Editing a minibinder against an AraC family regulator

The target is an AraC family transcriptional regulator from Cupriavidus, possibly a single domain of it.

Target sequence: MTEPPARAILYIHTVSGYCPMPLYQSDSILLEAYYFGDDSESLRLPCGSVCVGAGAILVDGIEPRQLQALRWTPDFLSFDAQGTRHRYPVSRPALVGPGQARFALL

Starting binder sequence: GLTPAEQRVARQNMAQYRQEVEGTELVFKKRVREIREAGEEEAKEIGPAAARARANRKIASLRRKFERILAKLPKQFAKLLEKRLAKLRRQQ

Backbone model:
């Protein structure tokens, strides 16, 4: 009785329908955009966690008003986790739940 | 030489570096596409030749900026590797 039954294991995989890996604990994300010439934009947003999926990054703990005030499309999303900076090419964010933002990966 | 665990860390570090280079190139291609689309609209106002020349100058400026971003990555990832190896050796 040291292992769950095979049905229980299969149920866990099928009921999930979502595998949020890797998941990082981070207290902020940095959004950056780079334009021709000397123009660039950056904005740091507090958050609670970052999930890097197959085609998108999901960020929890975002204040919706701060994201809705964003007036430019980010090029990069970065965050510090596990003693290093992670940086991803992203596109237009969307609010997808309470305090949750989705950034499409390019 | 590196231990097998250190070699694994080094390989993971290189893979992340390559991913950042690829991602940066994707962003560059996206912004070039946007510049060219805007140039098609500008052609209605200033003519196709002027719009093309202006778009090409914007792309050249953008390319220089992205080349500077890419040029910094090798040193950044070399420093990151030092940190990761030091952390691994301390856990030992």
């Amino acid at each position: 009785m040291t292992e769950p039954p095979a049905r229980a294991i299969l149920y866990i995989h099928t009921v999930s329908g979502y595998c949020p890996m890797p998941l990082y604990q981070s207290d902020s994300i940095l959004l950056e955009a780079y334009y021709f010439g000397d123009d660039s934009e950056s904005l740091r947003l507090p958050c609670g966690s970052v999930c890097v999926g197959a085609g998108a990054i999901l960020v929890d703990g975002i204040e919706p008003r701060q994201l809705q005030a964003l007036r430019w499309t980010p090029d990069f999303l970065s965050f510090d986790a596990q003693g290093t900076r992670h940086r991803y090419p992203v596109s237009r964010p969307a609010l997808v739940g309470p305090g949750q933002a989705r950034f499409a990966l390019l | 030489g590196l231990t097998p665990a250190e070699q694994r860390v080094a390989r993971q570090n290189m893979a992340q570096y390559r991913q950042e280079v690829e991602g940066t190139e994707l962003v560059f291609k996206k912004r070039v596409r946007e510049i060219r689309e805007a140039g098609e609209e500008e052609a209605k106002e200033i003519g196709p030749a002027a719009a093309r020349a202006r778009a090409n100058r914007k792309i050249a400026s953008l390319r220089r900026k992205f080349e500077r971003i890419l040029a910094k990555l090798p040193k950044q990832f070399a420093k990151l590797l030092e940190k990761r190896l030091a952390k691994l050796r301390r856990q030992q």

All structures and outcomes described here come from computation, and none has been measured in an experiment.

Round 1. What do the binder edits A10V, K58R and Q76M do together?

Result: Predicted binding is essentially unchanged, so the starting design remains the incumbent, the best design so far. Binder positions 10 and 76 have no lasting contact with the target before or after. On the binder's second helix, Arg58 lies against target Phe36 as the lysine did, one long, positive side chain standing in for another. Binder Phe66 loses contact with target Phe76.

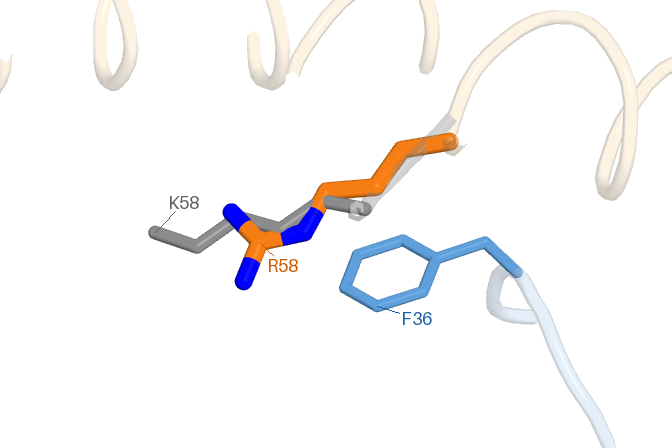
K58R beside target Phe36, with the old side chain in gray, the new one in orange and the target in blue. In every panel, a dashed line is a polar contact in that particular model; the discussion ignores those that don't recur across predictions.

Round 2. How does L26F, on the binder's first helix, fare?

Result: It ranks far lower than the incumbent and is dropped. Binder Leu26 rests on target Leu106, whereas the phenylalanine variant cannot be placed reliably on the target. Both side chains are hydrophobic, so the larger, rigid ring may simply be a poor fit.

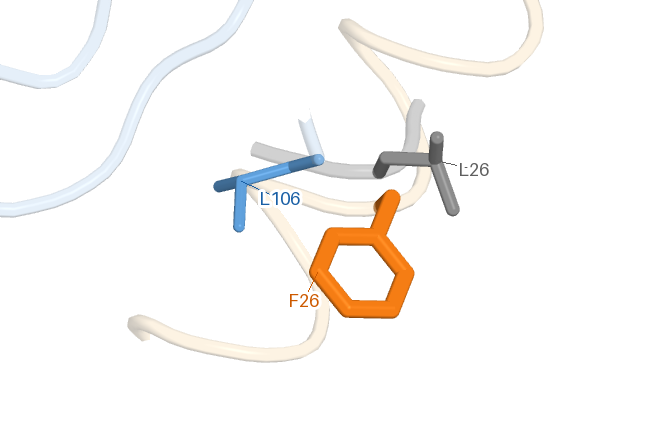
L26F, shown with target Leu106.

Round 3. What happens with E20S on the first helix?

Result: Predicted binding is sharply reduced, and the incumbent stays. Binder Glu20 only grazes target Arg85 and Arg87. Serine keeps no regular contact, and binder Gln16 loses its hydrogen bond to the backbone of target Arg85. A longer side chain may help steady this end of the starting interface, though such light contacts hardly explain the size of the drop.

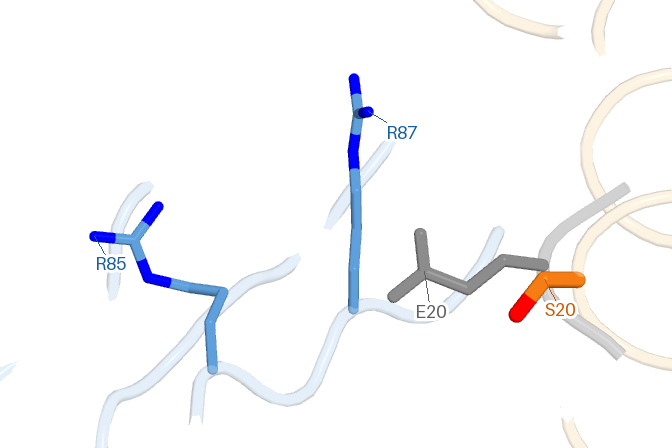
E20S near target Arg85 and Arg87.

Round 4. What is the effect of V27L, which adds one carbon to a side chain on the first helix?

Result: The calculation strongly disfavors it, and valine is kept. Binder Val27 nestles among target Asp75, Phe76, Pro89 and Leu106. With leucine, no dependable arrangement of the complex emerges. The likely reason is that a site enclosed by these residues has little room for a longer side chain.

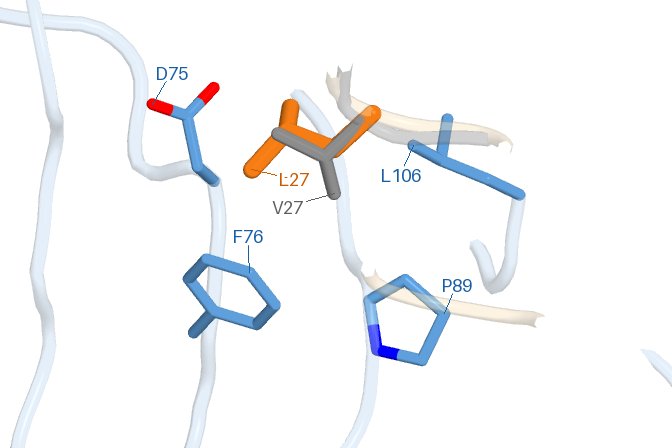
V27L laid onto the incumbent's pose, among target Asp75, Phe76, Pro89 and Leu106.

Round 5. How does K30R compare with the incumbent?

Result: The two rank about level, and the edit is not adopted. On the binder's first helix, Lys30 forms a salt bridge with target Asp75, hydrogen bonds to the backbone of target Pro74 and Val90, and leans on target Leu106. Arginine does all the same things, as it too carries a positive, hydrogen-donating group on a long stalk.

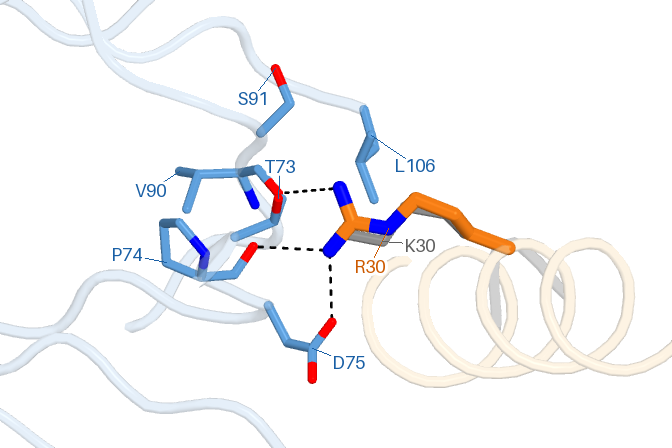
K30R with target Pro74, Asp75, Val90, Leu106 and their neighbors.

Round 6. What comes of combining Q19K, R31F and L62I?

Result: The variant is predicted to bind far worse and is set aside. Binder Arg31 lies on target Tyr35, hydrogen bonds to the backbone of target Thr73 and pairs with the charge of target Asp75. Phenylalanine can make neither polar interaction and merely touches that aspartate. Binder Ile62 keeps the leucine's contact with target Phe36 but not with Tyr35, and binder Lys19 gives up a faint contact with target Tyr88. Binder Leu26 and Phe66 also part from target Leu106 and Tyr34, respectively. The lost salt bridge is a plausible cause, but the edits cannot be judged separately.

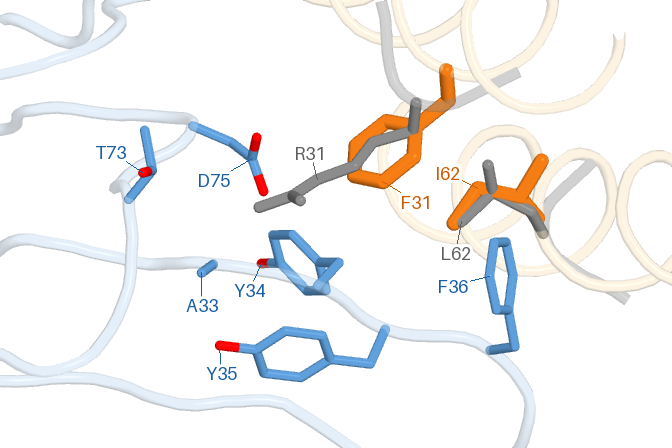
R31F and L62I with target Tyr34, Tyr35, Phe36, Thr73 and Asp75.

Round 7. Where do L26E, K58W and F66W leave the design?

Result: It ranks far lower, and the incumbent stands. Before the edits, binder Leu26 contacts target Leu106, binder Lys58 contacts target Phe36, and binder Phe66 contacts target Tyr34 and Phe76. Afterward, the binder's placement is too uncertain to describe. A charge beside a leucine and the bulk of either tryptophan could each be responsible.

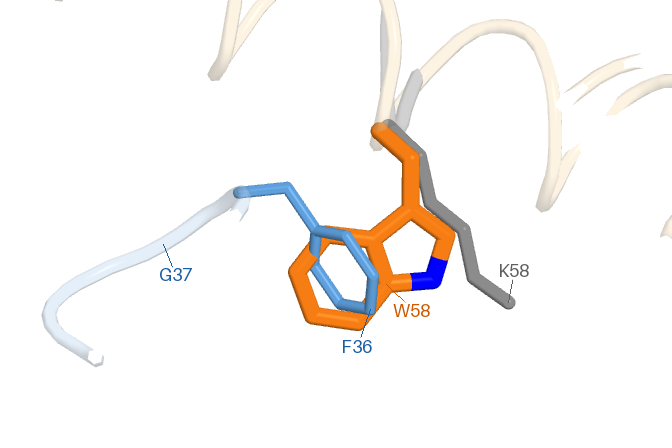
K58W laid onto the incumbent's pose, beside target Phe36 and Gly37.

Round 8. What do Q16Y, K30Y and I35M, all on the first helix, bring?

Result: Predicted binding is reduced, and none of them is kept. Binder Tyr16 lacks the glutamine's bond to the backbone of target Arg85, and binder Met35 lacks the isoleucine's contact with target Phe36. Binder Tyr30 trades the lysine's salt bridge and backbone bonds for contact with target Ser91 and a hydrogen bond to target Arg92, while still touching target Leu106. The binder shifts, its Glu20 gaining a salt bridge with target Arg87 as its Thr24, Val27 and Lys58 leave target Phe76, Pro89 and Phe36, respectively. The new interactions apparently do not make up for the old.

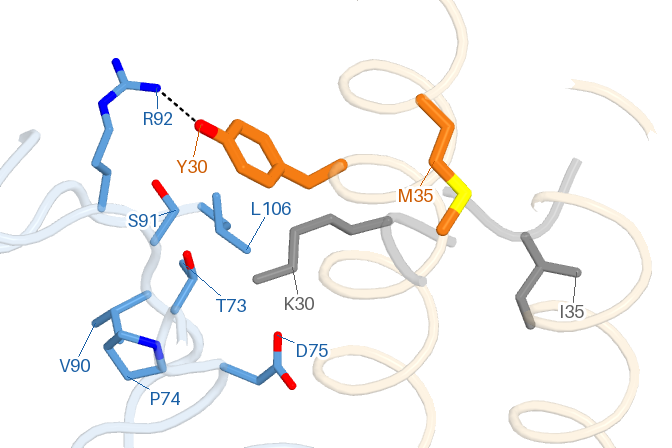
K30Y and I35M, with target residues including Asp75, Ser91, Arg92 and Leu106.

Round 9. How do E20H, K30R and K58R fare as a set?

Result: The variant ranks higher and becomes the incumbent, with all three edits carried forward. Where the glutamate made only glancing contact, binder His20 hydrogen bonds to the backbone of target Arg87 and sits against target Tyr88 and Pro89. Binder Arg30 holds on to target Asp75 and Pro74 but exchanges Val90 and Leu106 for a hydrogen bond to target Ser91. Binder Arg58 stays on target Phe36.

The pose also shifts. Binder Gln16 moves its hydrogen bond from target Arg85 to Tyr88, binder Ile69 gains contact with target Phe76 as binder Val27 loses it, and binder Leu26 leaves target Leu106. Both arginine edits appeared earlier in variants that ranked level, which points toward the histidine, although it is not tested alone.

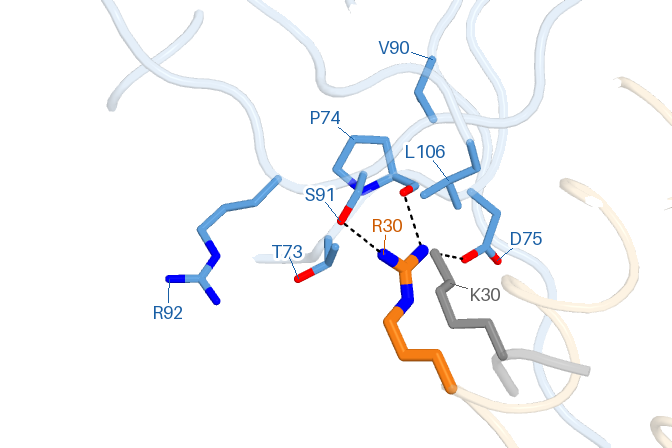
K30R among target Pro74, Asp75, Val90, Ser91 and Leu106.

Round 10. What happens when E34Q, A38K and K65R are added?

Result: The combination is computed to be unfavorable and is discarded. Binder positions 34 and 38 had been clear of the target; now Gln34 brushes target Tyr35 and Phe36, and Lys38 rests on that phenylalanine. On the binder's second helix, Lys65 had hydrogen bonded to the backbone of target Tyr35, Gly37 and Asp39. Arginine instead bonds to the backbone of target Asp38 and lies against that residue and target Tyr34. Binder Ser61 moves its hydrogen bond from target Gly37 to Asp38, while binder Gln16 and Leu62 lose target Tyr88 and Tyr35, respectively. Disturbing the lysine's backbone bonds may contribute, but no single edit can be blamed.

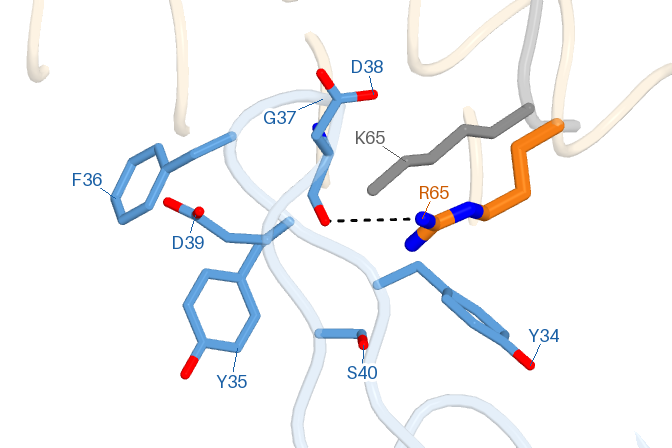
K65R beside the target stretch from Tyr34 to Ser40.

Round 11. What about K65R together with H20S and L73I?

Result: Predicted binding is about the same, and the incumbent is retained. This time binder Arg65 preserves the backbone bonds to target Tyr35 and Asp39 while touching target Tyr34 and Asp38. Binder position 73 stays away from the target. Binder Ser20 loses the histidine's interactions, just skimming target Pro89, and binder Gln16 loses its bond to target Tyr88. The contacts do not explain why this costs so little, and it cautions against crediting round 9 to the histidine alone.

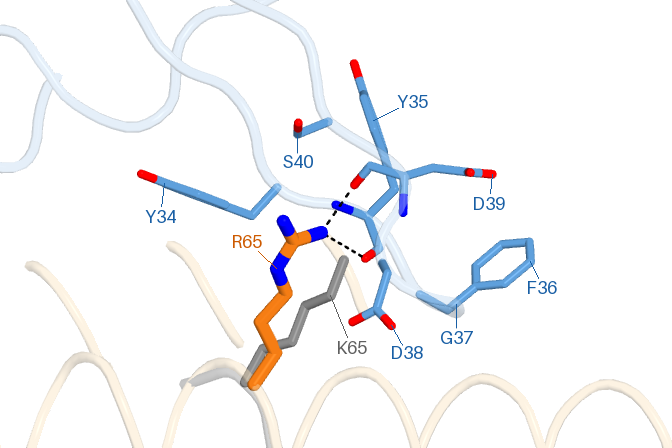
K65R with target Tyr34, Tyr35, Asp38, Asp39 and adjacent residues.

Round 12. What does A38K do on its own?

Result: It is predicted to bind far worse, so alanine stays. Here neither alanine nor lysine at this first-helix position keeps a contact with the target, which leaves the drop unexplained.

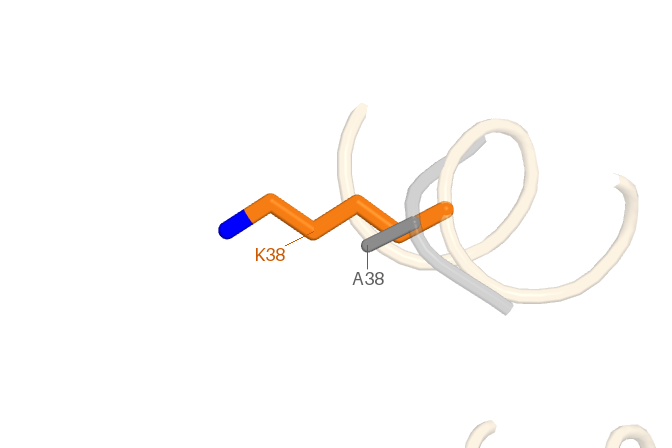
A38K, with no target residue near enough to be drawn.

Round 13. How does K83Q, on the second helix, fare?

Result: The calculation has no clear preference, and the incumbent remains. Binder Lys83 just reaches target Gly83 and Thr84, and glutamine turns this into a hydrogen bond with the threonine. A bond at the rim of an interface may gain little, since water can satisfy the same groups.

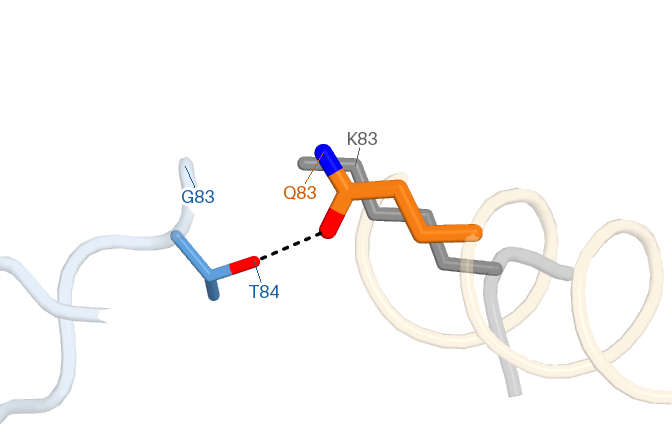
K83Q next to target Gly83 and Thr84.

Round 14. What is the effect of F66R on the second helix?

Result: Predicted binding is greatly reduced, and the edit is rejected. Binder Phe66 sits against the rings of target Tyr34 and Phe76, while the arginine variant finds no convincing position on the target. This aromatic patch probably suits a hydrophobic ring much better than a charge that is costly to bury.

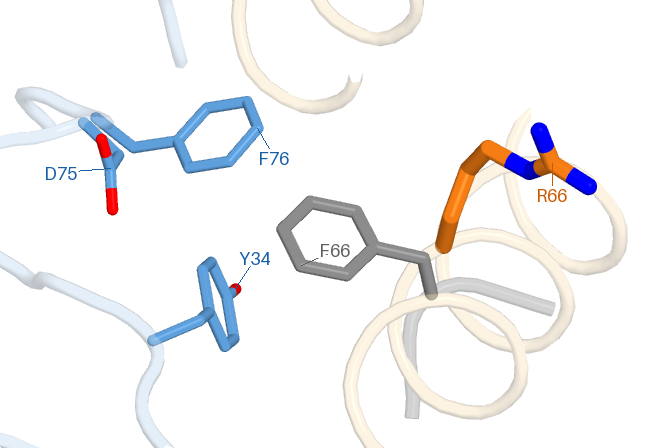
F66R with target Tyr34, Asp75 and Phe76.

Round 15. What follows from L80F, farther along the same helix?

Result: It is favored by the calculation and joins the incumbent. Binder Leu80 scarcely reaches target Thr84, whereas phenylalanine lies against both Thr84 and Arg85. The binder moves, its Gln16 now hydrogen bonding to target Thr84 and His86 in place of Tyr88, and its Gln19 to the backbone of target Arg87. Binder His20 gives up its bond to that backbone and its contact with target Tyr88. The larger ring may help by closing a gap, by resettling the binder along this target strand, or both.

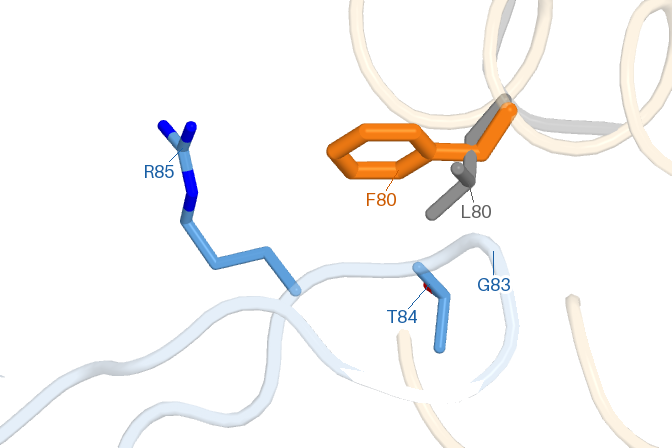
L80F with target Gly83, Thr84 and Arg85, the old binder laid onto the new pose.

Round 16. What does E34Q do by itself?

Result: The variant ranks far lower, and glutamate is kept. Neither side chain at binder position 34 has a stable target contact. Elsewhere, binder Arg31 gains a bond to the backbone of target Thr73, but binder Gln16 loses its bond to target His86, and binder His20 loses those to target Arg85 and Arg87. The effect seems indirect, perhaps arising from the loss of a charge that helps organize the binder.

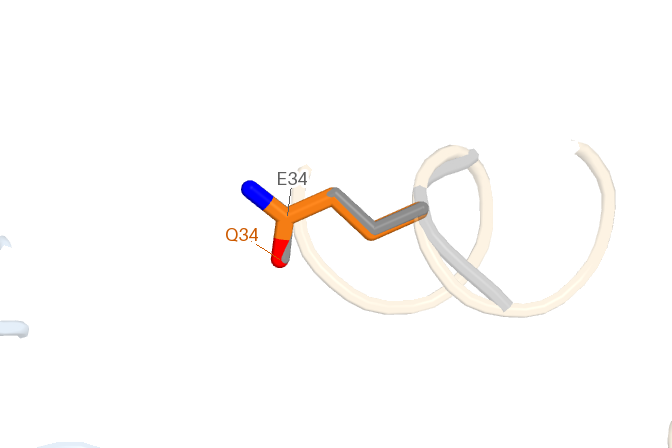
E34Q with the old binder laid onto the new pose and no target residue close enough to draw.

Round 17. How does H20W compare with the incumbent?

Result: Predicted binding is improved, and this variant takes over. Binder His20 had touched target His86 and Arg87 and hydrogen bonded to the backbone of target Arg85. Tryptophan lies against both arginines, and the bond from its own backbone to target Arg87 persists. A broad indole ring is a good partner for arginine side chains, which may explain the gain. Binder Leu26, Arg31 and Ser61 also pick up contacts with target Leu106, Thr73 and Phe36, respectively. Meanwhile, binder Gln16 loses its bonds to target Thr84 and His86, and binder Arg31 its bond to the backbone of target Tyr34.

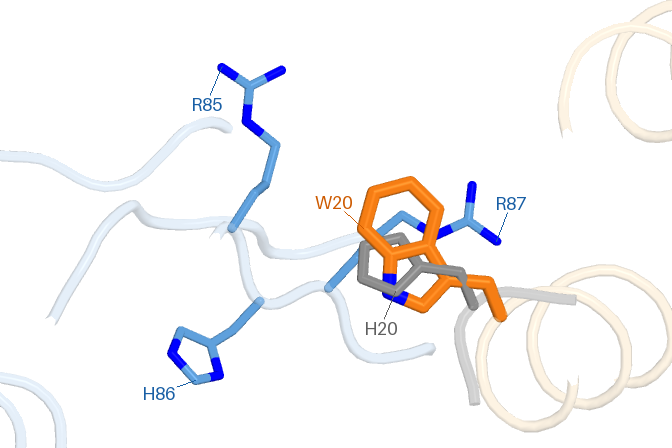
H20W with target Arg85, His86 and Arg87.

Round 18. What comes of W20Q, R30H and R31D together?

Result: They are computed to be highly unfavorable, and the incumbent holds. The edits remove the ring that lies on target Arg85 and Arg87, along with both binder arginines that pair with target Asp75. The variant yields no trustworthy model of the complex. Placing binder Asp31 near target Asp75 could add repulsion, but each edit's share is unknown.

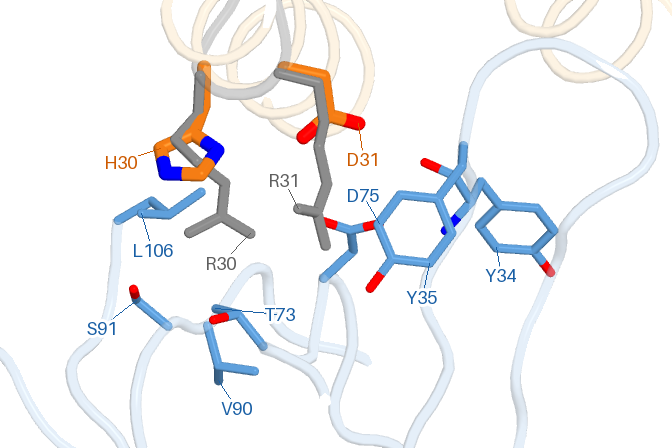
R30H and R31D laid onto the incumbent's pose, with target residues including Tyr35, Thr73, Asp75 and Val90.

Round 19. What happens with L62N on the second helix?

Result: The design is predicted to bind far worse, and leucine stays. Binder Leu62 presses against target Tyr35 and Phe36, while asparagine only grazes them and target Tyr34. Binder Lys65 gains contact with target Tyr35 and Asp38, but binder Arg31 loses its bond to target Thr73, and binder Phe66 leaves target Tyr34. A polar amide is probably a poor cover for these aromatic rings.

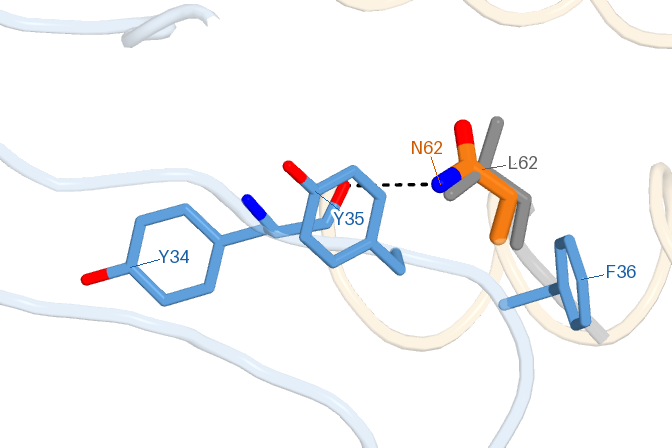
L62N facing target Tyr34, Tyr35 and Phe36.

The best design overall is the incumbent from round 17, which differs from the start by E20W, K30R, K58R and L80F. It ranks far higher than the starting design, and its interface is predicted with confidence.

Final binder sequence: GLTPAEQRVARQNMAQYRQWVEGTELVFKRRVREIREAGEEEAKEIGPAAARARANRRIASLRRKFERILAKLPKQFAKFLEKRLAKLRRQQ

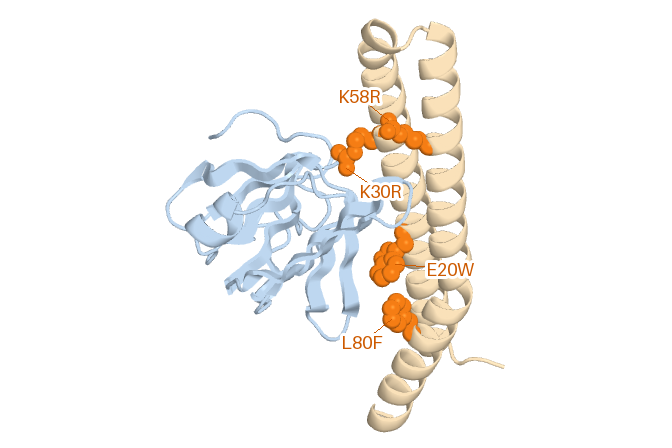
The whole final complex, with the target in pale blue, the binder in pale orange and the side chains that differ from the start as orange spheres.

What, then, does this target want from a binder? The predictions favor well-fitted hydrophobic side chains at the center: binder Leu26 on target Leu106, a compact binder Val27 against target Phe76 and Pro89, and binder Ile35, Leu62, Phe66 and Ile69 over the target's aromatic run of Tyr34, Tyr35 and Phe36. Around these they favor long, positive hydrogen-bond donors. Lysine or arginine at binder position 30 and arginine at 31 pair with target Asp75 and reach the nearby backbone, while binder Lys65 bonds to the backbone of target Tyr35, Gly37 and Asp39. Either lysine or arginine serves at binder position 58, against target Phe36.

Aromatic rings at binder positions 20 and 80 give the predicted gains that can be traced to single edits. Trp20 covers target Arg85 and Arg87. Phe80 meets target Thr84 and Arg85 when introduced, but it is not among the final design's steady contacts, so its lasting role is less certain.

The predictions disfavor extra bulk at binder positions 26 and 27, a polar or charged replacement at 62 or 66, and combinations that remove the positive charge at 30 or 31. They also favor leaving binder Glu34 and Ala38 alone, since even an edit away from the target contacts can sharply reduce predicted binding.